# Nanobody mutants against an Enterobacterales tyrosine recombinase

A tryptophan stands out on the helical face that this nanobody covers. Around it lie cysteines, leucines, isoleucines and valines, with a few charged residues among them. The target is a tyrosine recombinase from Enterobacterales, an enzyme family that cuts and rejoins DNA; the chain shown may be one domain of it.

Target sequence: MPNRRYLTESEVHRLLVAAKQGRNPERDCCLIWMCYIHGCRVSEISHWRLSDVDFASECIYIHRLKNGFSTIHPLYPIEKEVLFSWIAKRSSYKNAESDWVFLSRNGNRISRQVMTPTY

Starting nanobody sequence: QVQLVESGGGSVQPGESLRLSCQASGRNAFHYLMAWYRQAPGKQRELVARIILGIFEFYGDSAWGRFTISRDNTRNTVYLQMTSLNVEDTAVYYCNGQALKDSNAHKIETYWGRGTQVTVSS

The two are predicted to dock like this:
Amino acid sequence: MPNRRYLTESEVHRLLVAAKQGRNPERDCCLIWMCYIHGCRVSEISHWRLSDVDFASECIYIHRLKNGFSTIHPLYPIEKEVLFSWIAKRSSYKNAESDWVFLSRNGNRISRQVMTPTY
Amino acid sequence: QVQLVESGGGSVQPGESLRLSCQASGRNAFHYLMAWYRQAPGKQRELVARIILGIFEFYGDSAWGRFTISRDNTRNTVYLQMTSLNVEDTAVYYCNGQALKDSNAHKIETYWGRGTQVTVSS
């Protein structure tokens, strides 16, 4: 994605307000926050796996789709709480035994179109 | 330069309700984590309730089932609705907020309000 820019604080705030009123507020708020904090594209974060999250070591293994390299990122206290709260709600989604962190209502890995507008 | 201002405290009788408000002001005012703490005379400050991203709620043991935290992101205000108050709820209630100062470094800055007194007595 040439000319990609990271979300600003004001953009994050507006996205969170909109997501809170949507059909999947916990999922989408968690997604927006993680994209902001880690500087990730939605297409990257949609591939996060539960097996890549290590709450005990307070880190997540992030796979970069564009260049294929993977990195270990710290999980800050707010991120742990948000992610844990989403995962608790996630148990009510279809196919909750899936390893994908972010699920659609149909139990599939979420698509990059979950968050419009564009990043 | 973030300022937190609590309001809504006062004196009530056991069994009554109060609603506390905390308004955040200033640039980068608290979008991410807001909380209520309380401190009774002679006791340590304790968590009452926390709300993250305006939607994820967590309650301390003393508040669970009786208090509700909520946030109006458009007014940058967090509320604590307290019901079924008893004498043990008498305390100064403090608003607390956490914001990112530098997203690239993930530096977190913590802010406290001055507190608002809640007194429950007959």
């Amino acid at each position: 994605m040439p000319n990609r820019r990271y979300l600003t604080e004001s953009e994050v705030h507006r996205l969170l307000v909109a997501a809170k009123q949507g059909r999947n507020p916990e999922r989408d708020c968690c997604l927006i926050w993680m994209c902001y904090i880690h500087g990730c594209r939605v297409s990257e974060i949609s591939h996060w796996r539960l097996s890549d999250v290590d709450f005990a070591s307070e880190c997540i293994y992030i796979h970069r789709l564009k260049n294929g390299f993977s990195t270990i990122h710290p999980l800050y206290p707010i991120e742990k709480e948000v992610l844990f709260s989403w995962i608790a709600k996630r148990s009510s989604y279809k196919n909750a035994e899936s390893d994908w962190v972010f699920l659609s209502r149909n139990g599939n890995r979420i698509s990059r179109q979950v968050m419009t507008p564009t990043y | 330069q973030v300022q937190l201002v609590e309001s809504g405290g006062g004196s009530v009788q056991p069994g009554e309700s109060l609603r506390l408000s905390c308004q955040a002001s200033g640039r980068n005012a608290f979008h991410y984590l807001m909380a209520w703490y309380r401190q009774a005379p002679g006791k340590q400050r304790e968590l009452v309730a926390r709300i993250i991203l305006g939607i994820f709620e967590f309650y301390g043991d003393s508040a669970w089932g009786r208090f509700t935290i909520s946030r109006d992101n458009t007014r940058n205000t967090v509320y604590l609705q307290m019901t079924s108050l008893n004498v043990e709820d008498t305390a100064v209630y403090y608003c607390n907020g956490q914001a990112l100062k530098d997203s690239n470094a993930h530096k977190i800055e913590t802010y406290w309000g001055r507190g608002t007194q809640v007194t429950v007595s007959s």

Numbering runs sequentially along each chain, so nanobody positions do not follow antibody schemes. The tryptophan is target Trp33. In the starting model, binder residues Tyr32, Leu53 and Leu100 rest against it, while binder Arg50 forms a salt bridge with target Glu81.

Structures and outcomes alike are computed, not measured: each effect comes from comparing how favorably a prediction model rates the two interfaces. "The template" means the best design so far, and each mutant is compared with it.

## 1. Phenylalanine 56 to lysine

Phe56 sits in CDR2, where its ring lies against target Glu26, Val82 and Ser85. The mutation replaces that ring with a flexible, positively charged chain.

Phenylalanine 56 to lysine versus the template: predicted weaker, so the template stays. The model does not place Lys56 with confidence, so no new contacts can be read. Losing the nonpolar ring is a likely reason.

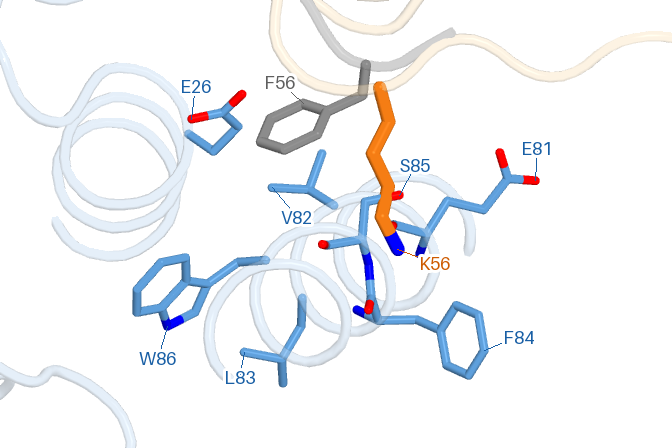
Phenylalanine 56 to lysine near target Glu26, Val82 and Ser85, laid onto the earlier pose, with the old side chain gray, the new one orange and the target blue. Only one of the repeated predictions is pictured each time, with dashes for its possible hydrogen bonds; the description keeps to bonds found in a majority of the models.

## 2. Phenylalanine 58 to arginine

Phe58, late in CDR2, has no steady contact with the target. The mutation swaps its nonpolar ring for a long, positively charged side chain.

Swapped into the template, arginine 58 is predicted to strengthen binding, and this mutant becomes the new template. Arg58 forms a salt bridge with target Glu81, the residue Arg50 already engages, and Leu53 now also meets target Leu16. The opposite charges probably favor the change.

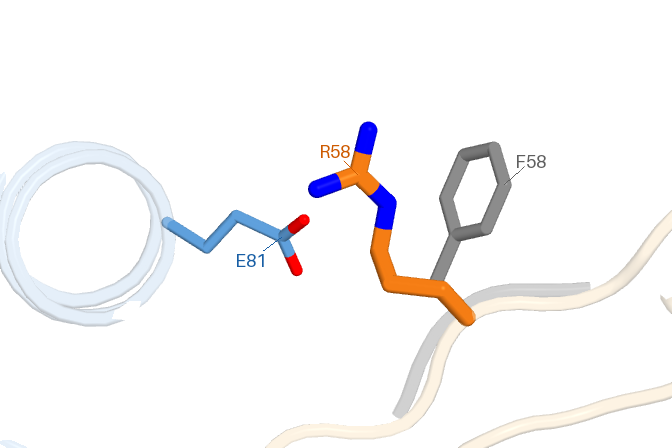
Phenylalanine 58 to arginine, shown with target Glu81.

## 3. Leucine 33 to isoleucine

Leu33 in CDR1 touches target Ile78. The mutation keeps the side chain nonpolar and the same size, changing only where it branches.

The isoleucine 33 mutant should bind the target about as well as the template, by this prediction; it is not carried forward. Ile33 still meets Ile78, and the backbone of Arg71 gains a hydrogen bond to target Lys20. The similar size and character of the two residues probably explain the small effect.

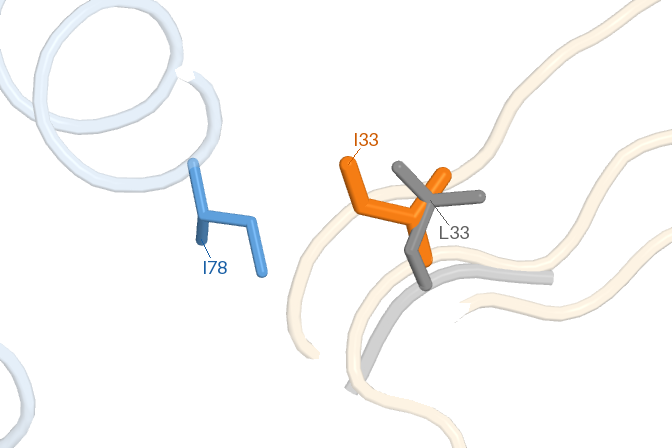
Leucine 33 to isoleucine, shown with target Ile78.

## 4. Tyrosine 32 to aspartate

Tyr32, also in CDR1, lies against target Trp33, ring near ring. The mutation puts a short, negatively charged side chain there.

The short version for tyrosine 32 to aspartate: likely worse binding, and the template is unchanged. Asp32 still reaches Trp33, and Leu100 picks up target Ile37, but Leu53 loses Leu16. A small charged group is probably a poorer partner for tryptophan than an aromatic ring.

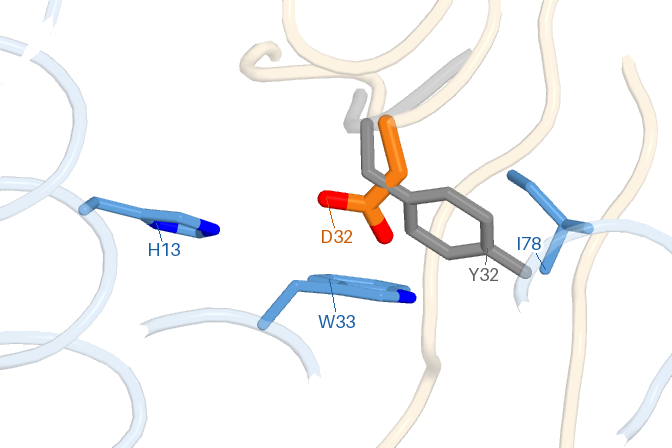
Tyrosine 32 to aspartate, shown with target His13, Trp33 and Ile78.

## 5. Isoleucine 55 to valine

Ile55 in CDR2 contacts target Pro25, Glu26 and Cys29. The mutation trims one carbon and leaves the side chain nonpolar.

The nanobody bearing valine 55 is predicted to outperform the template and replaces it. Val55 touches Lys20 and Cys29 instead, giving up Pro25 and Glu26, while the backbone of Arg71 gains a hydrogen bond to Lys20. The contacts do not settle why this is better; the smaller side chain may simply fit more easily.

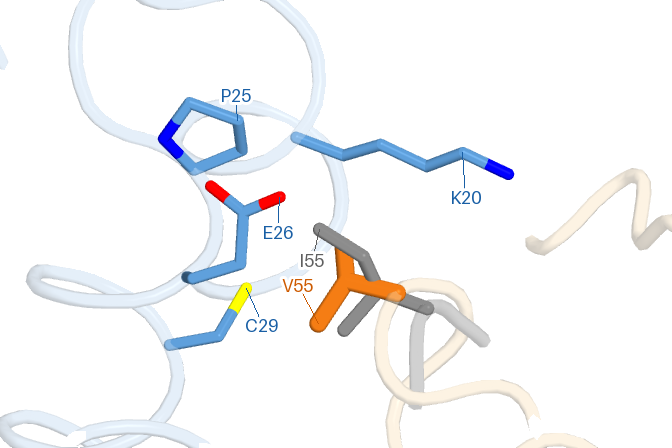
Isoleucine 55 to valine, shown with target Lys20, Pro25, Glu26 and Cys29.

## 6. Phenylalanine 30 to tyrosine

Phe30 in CDR1 lies against target His13 and Leu16, and its backbone hydrogen-bonds to target Glu9. The mutation keeps the ring and adds a hydroxyl.

Phenylalanine 30 to tyrosine versus the template: expected to be weaker, and not kept. Tyr30 holds on to His13 and Leu16, but the backbone bond to Glu9 disappears, as does the contact between Ile52 and target Ile78. The added polar group may be unwelcome here.

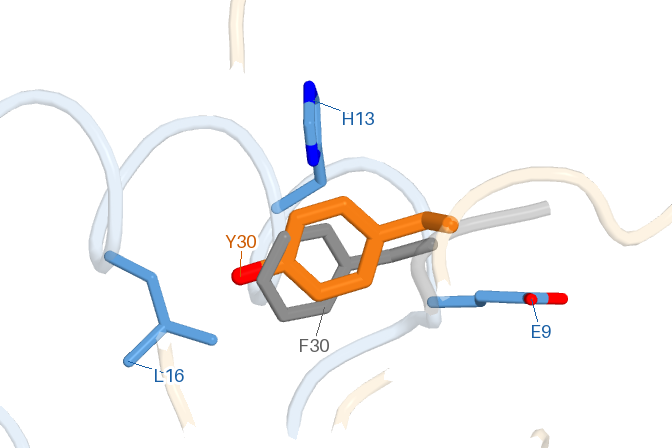
Phenylalanine 30 to tyrosine, shown with target Glu9, His13 and Leu16.

## 7. Leucine 53 to phenylalanine

Leu53 sits centrally in CDR2, touching target Cys29, Trp33 and Val82. The mutation substitutes a bulkier, aromatic side chain that is still nonpolar.

Swapped into the template, phenylalanine 53 is predicted to impair binding severely, so the template stands. The model is unsure where Phe53 goes, leaving no contacts to compare. The ring may be too large for the space leucine occupies.

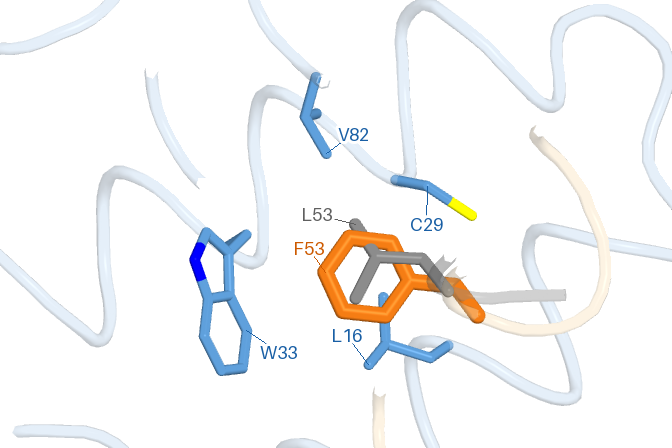
Leucine 53 to phenylalanine, shown with target Leu16, Cys29, Trp33 and Val82.

## 8. Phenylalanine 56 to isoleucine

In the current template, Phe56 contacts target Glu26, Val82, Ser85 and Trp86. This mutation keeps a nonpolar side chain but removes the ring.

The isoleucine 56 mutant should bind the target far less tightly than the template, according to the model, and is dropped. Ile56 meets Cys29, Val82 and Ser85, losing Glu26 and Trp86. Val55 gains Pro25, but Phe30 loses Leu16, Ile52 loses Ile78 and His106 loses Ile37. The smaller, ringless side chain probably covers this patch less well.

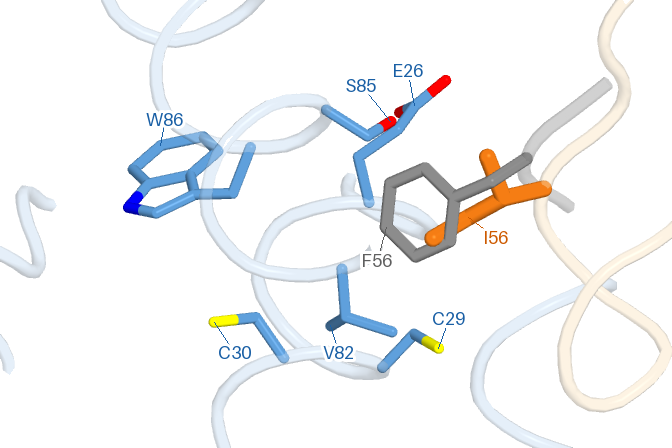
Phenylalanine 56 to isoleucine, shown with target Glu26, Cys29, Val82, Ser85 and Trp86.

## 9. Valine 55 to glutamate

Val55 touches target Lys20 and Cys29. The mutation introduces a longer, negatively charged side chain, with a lysine close by.

The short version for valine 55 to glutamate: likely much worse binding, with no change to the template. Glu55 has no reliable modelled position, so a salt bridge to Lys20 cannot be claimed. Placing a charge where a small nonpolar group sat is the probable problem.

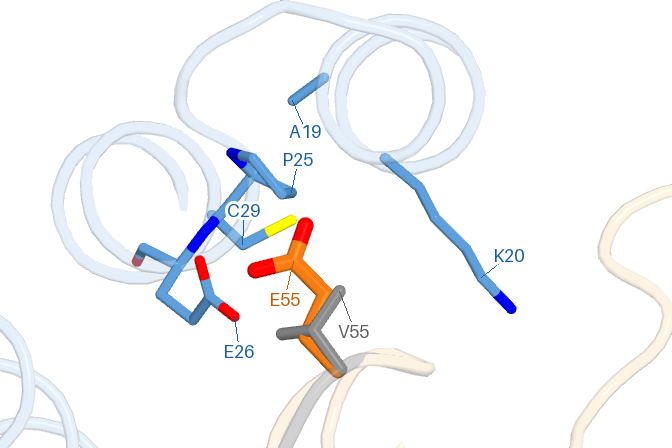
Valine 55 to glutamate near target Lys20, Pro25 and Cys29, laid onto the earlier pose.

## 10. Leucine 53 to serine

Position 53 returns, with Leu53 still against target Cys29, Trp33 and Val82. Serine is smaller and polar.

The nanobody bearing serine 53 is predicted to fall far short of the template, which remains in place. Ser53 is not confidently placed. It probably offers too little nonpolar surface to stand in for leucine.

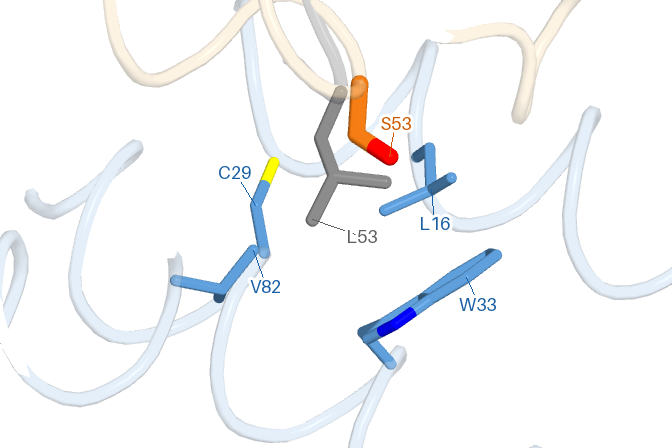
Leucine 53 to serine near target Leu16, Cys29, Trp33 and Val82, laid onto the earlier pose.

## 11. Phenylalanine 56 to threonine

Phe56 again starts from its contacts with target Glu26, Val82, Ser85 and Trp86. Threonine is much smaller and carries a hydroxyl.

Phenylalanine 56 to threonine versus the template: predicted to be much weaker, and set aside. The pose of Thr56 is too uncertain to interpret. Loss of both the ring and its bulk is a likely cause.

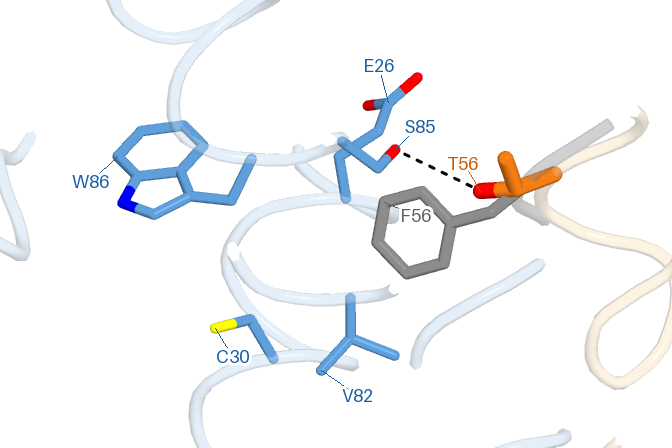
Phenylalanine 56 to threonine, shown with target Glu26, Cys30, Val82, Ser85 and Trp86.

## 12. Phenylalanine 30 to lysine

Phe30 lies against target His13 and Leu16, with its backbone bonded to Glu9. The mutation trades the ring for a positive charge, with acidic Glu9 nearby.

Swapped into the template, lysine 30 is predicted to weaken binding greatly, and the template carries on. No dependable position emerges for Lys30, so no pairing with Glu9 can be inferred. The lost nonpolar ring probably matters more than any attraction of charges.

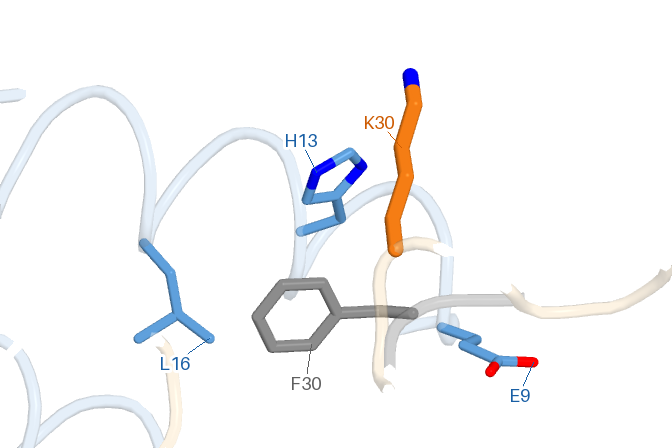
Phenylalanine 30 to lysine near target Glu9, His13 and Leu16, laid onto the earlier pose.

## 13. Histidine 106 to isoleucine

His106 in CDR3 touches target Ile37 and Tyr76 and hydrogen-bonds to target Glu79. Isoleucine is nonpolar and has no hydrogen-bonding group in its side chain.

The isoleucine 106 mutant should bind the target less tightly than the template, the model suggests, and is not adopted. Ile106 keeps Tyr76 but loses Ile37 and the bond to Glu79; elsewhere, Ser103 loses Tyr36. The missing polar interaction is a plausible reason.

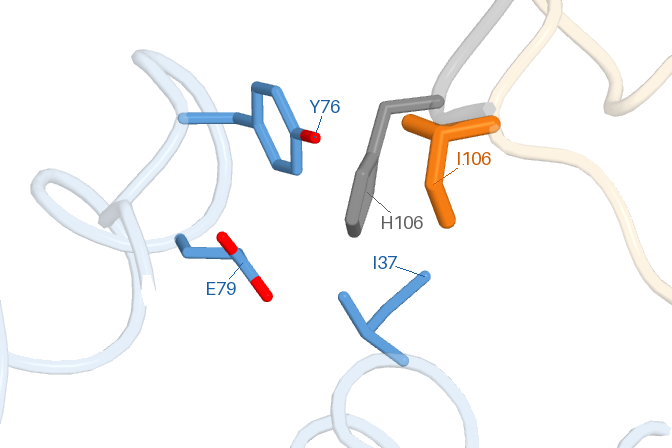
Histidine 106 to isoleucine, shown with target Ile37, Tyr76 and Glu79.

## 14. Isoleucine 52 to arginine

Ile52 in CDR2 contacts target Ile78 and Glu81. The mutation brings a long, positively charged side chain close to that glutamate.

The short version for isoleucine 52 to arginine: likely far worse binding, so the template holds. Arg52 cannot be placed confidently, and no salt bridge is seen. A bulky charge probably suits the space beside Ile78 poorly.

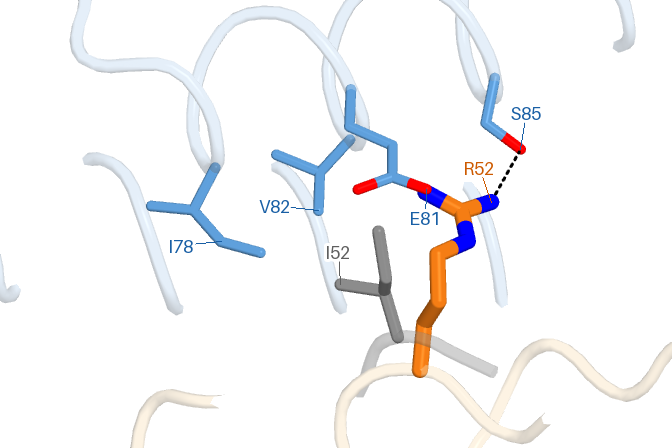
Isoleucine 52 to arginine, shown with target Ile78, Glu81, Val82 and Ser85.

## 15. Leucine 53 to proline

Leu53 still bridges target Cys29, Trp33 and Val82. Proline is nonpolar too, but smaller and with a restricted backbone.

The nanobody bearing proline 53 is predicted to underperform the template by a wide margin and goes no further. Its placement is unreliable, so there are no contacts to weigh. Proline's rigidity and smaller side chain may both count against it.

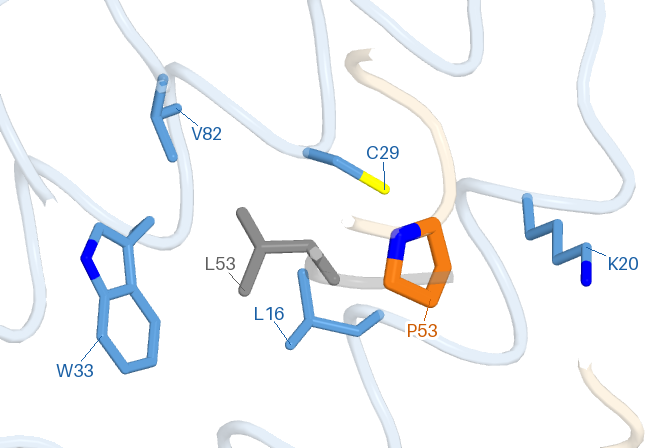
Leucine 53 to proline near target Leu16, Cys29, Trp33 and Val82, laid onto the earlier pose.

## 16. Phenylalanine 56 to tyrosine

Phe56 contacts target Glu26, Val82, Ser85 and Trp86. Tyrosine retains the ring and adds only a hydroxyl.

Phenylalanine 56 to tyrosine versus the template: weaker by prediction, and not retained. Tyr56's side chain hydrogen-bonds to the backbone of Glu26 and Cys30 and touches Cys29, but it loses Trp86. Leu53 also loses Cys29, and His106 loses Ile37. The new bonds apparently do not repay the cost of a polar group here.

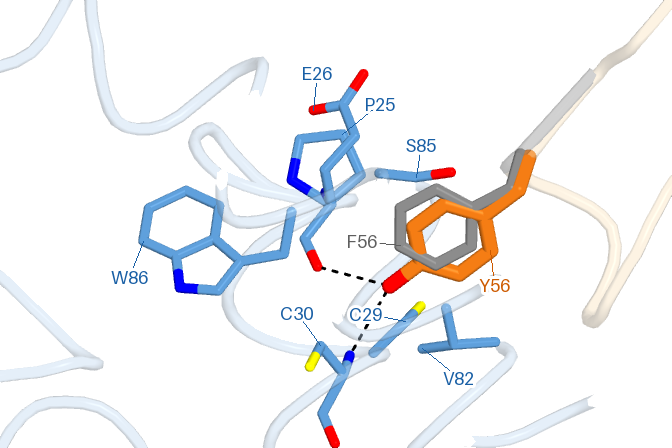
Phenylalanine 56 to tyrosine, shown with target Glu26, Cys29, Cys30, Val82, Ser85 and Trp86.

## 17. Glycine 54 to leucine

Gly54 in CDR2 has no side chain to offer; its contact is a backbone hydrogen bond to target Lys20. The mutation adds a sizable nonpolar group.

Swapped into the template, leucine 54 is predicted to boost binding strongly, and the mutant becomes the template. Leu54 keeps the backbone bond and reaches target Leu16 and Val17. Asn73 gains contact and a hydrogen bond with Lys20, while Arg71 loses its backbone bond there. The added nonpolar contact is the likely benefit.

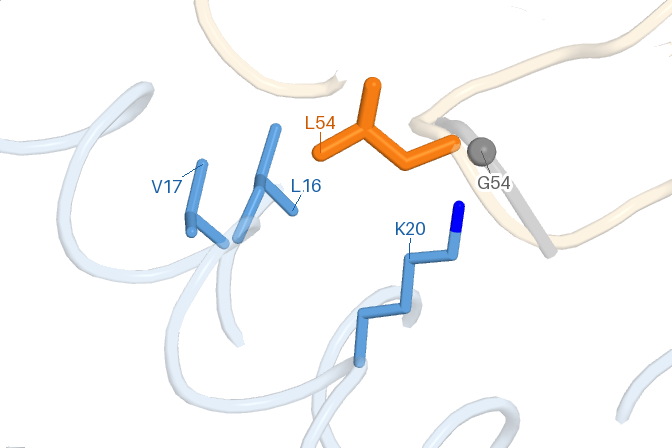
Glycine 54 to leucine, shown with target Leu16, Val17 and Lys20.

## The resulting design

The best design overall carries arginine 58, valine 55 and leucine 54. It is predicted to bind far better than the starting nanobody, and its modelled interface is confident. Whether it binds in reality is unknown.

Final nanobody sequence: QVQLVESGGGSVQPGESLRLSCQASGRNAFHYLMAWYRQAPGKQRELVARIILLVFERYGDSAWGRFTISRDNTRNTVYLQMTSLNVEDTAVYYCNGQALKDSNAHKIETYWGRGTQVTVSS

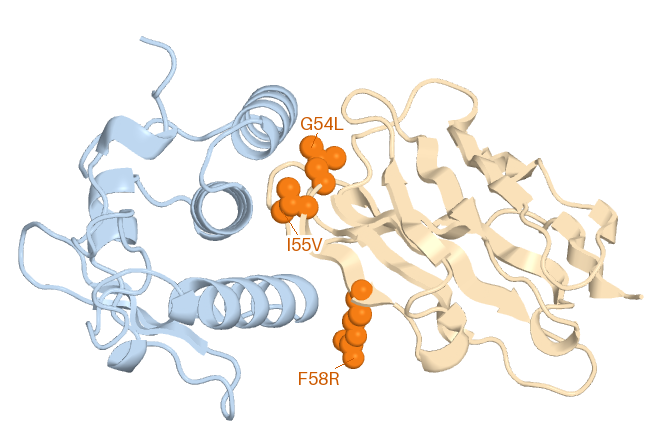
The whole final complex, target pale blue and binder pale orange, with the side chains that differ from the start as orange spheres.

## What this target wants from a binder

The predictions favor a nonpolar CDR2 core. Position 53 calls for leucine: larger phenylalanine, polar serine and rigid proline all fare far worse. Position 56 wants phenylalanine, since neither a ringless side chain nor tyrosine's ring with a hydroxyl replaces it. Ile52 should not become arginine, despite nearby Glu81.

At position 55, small and nonpolar works: valine improves on isoleucine, and glutamate is strongly disfavored. At 54, leucine's reach to target Leu16 and Val17 beats glycine.

In CDR1, position 30 favors phenylalanine over tyrosine or lysine, and position 32 favors tyrosine over aspartate beside Trp33. Position 33 accepts leucine or isoleucine. In CDR3, His106 outdoes isoleucine, which suits a polar contact near Tyr76.

Charge helps when it finds a partner at the rim. Arg50 pairs with Glu81 throughout the starting and final models. Arg58 helps when introduced, but its own salt bridge is not among the final model's confident contacts, so that explanation remains tentative. The pattern to avoid is a charged or polar side chain in place of a buried nonpolar one, even when an opposite charge lies nearby.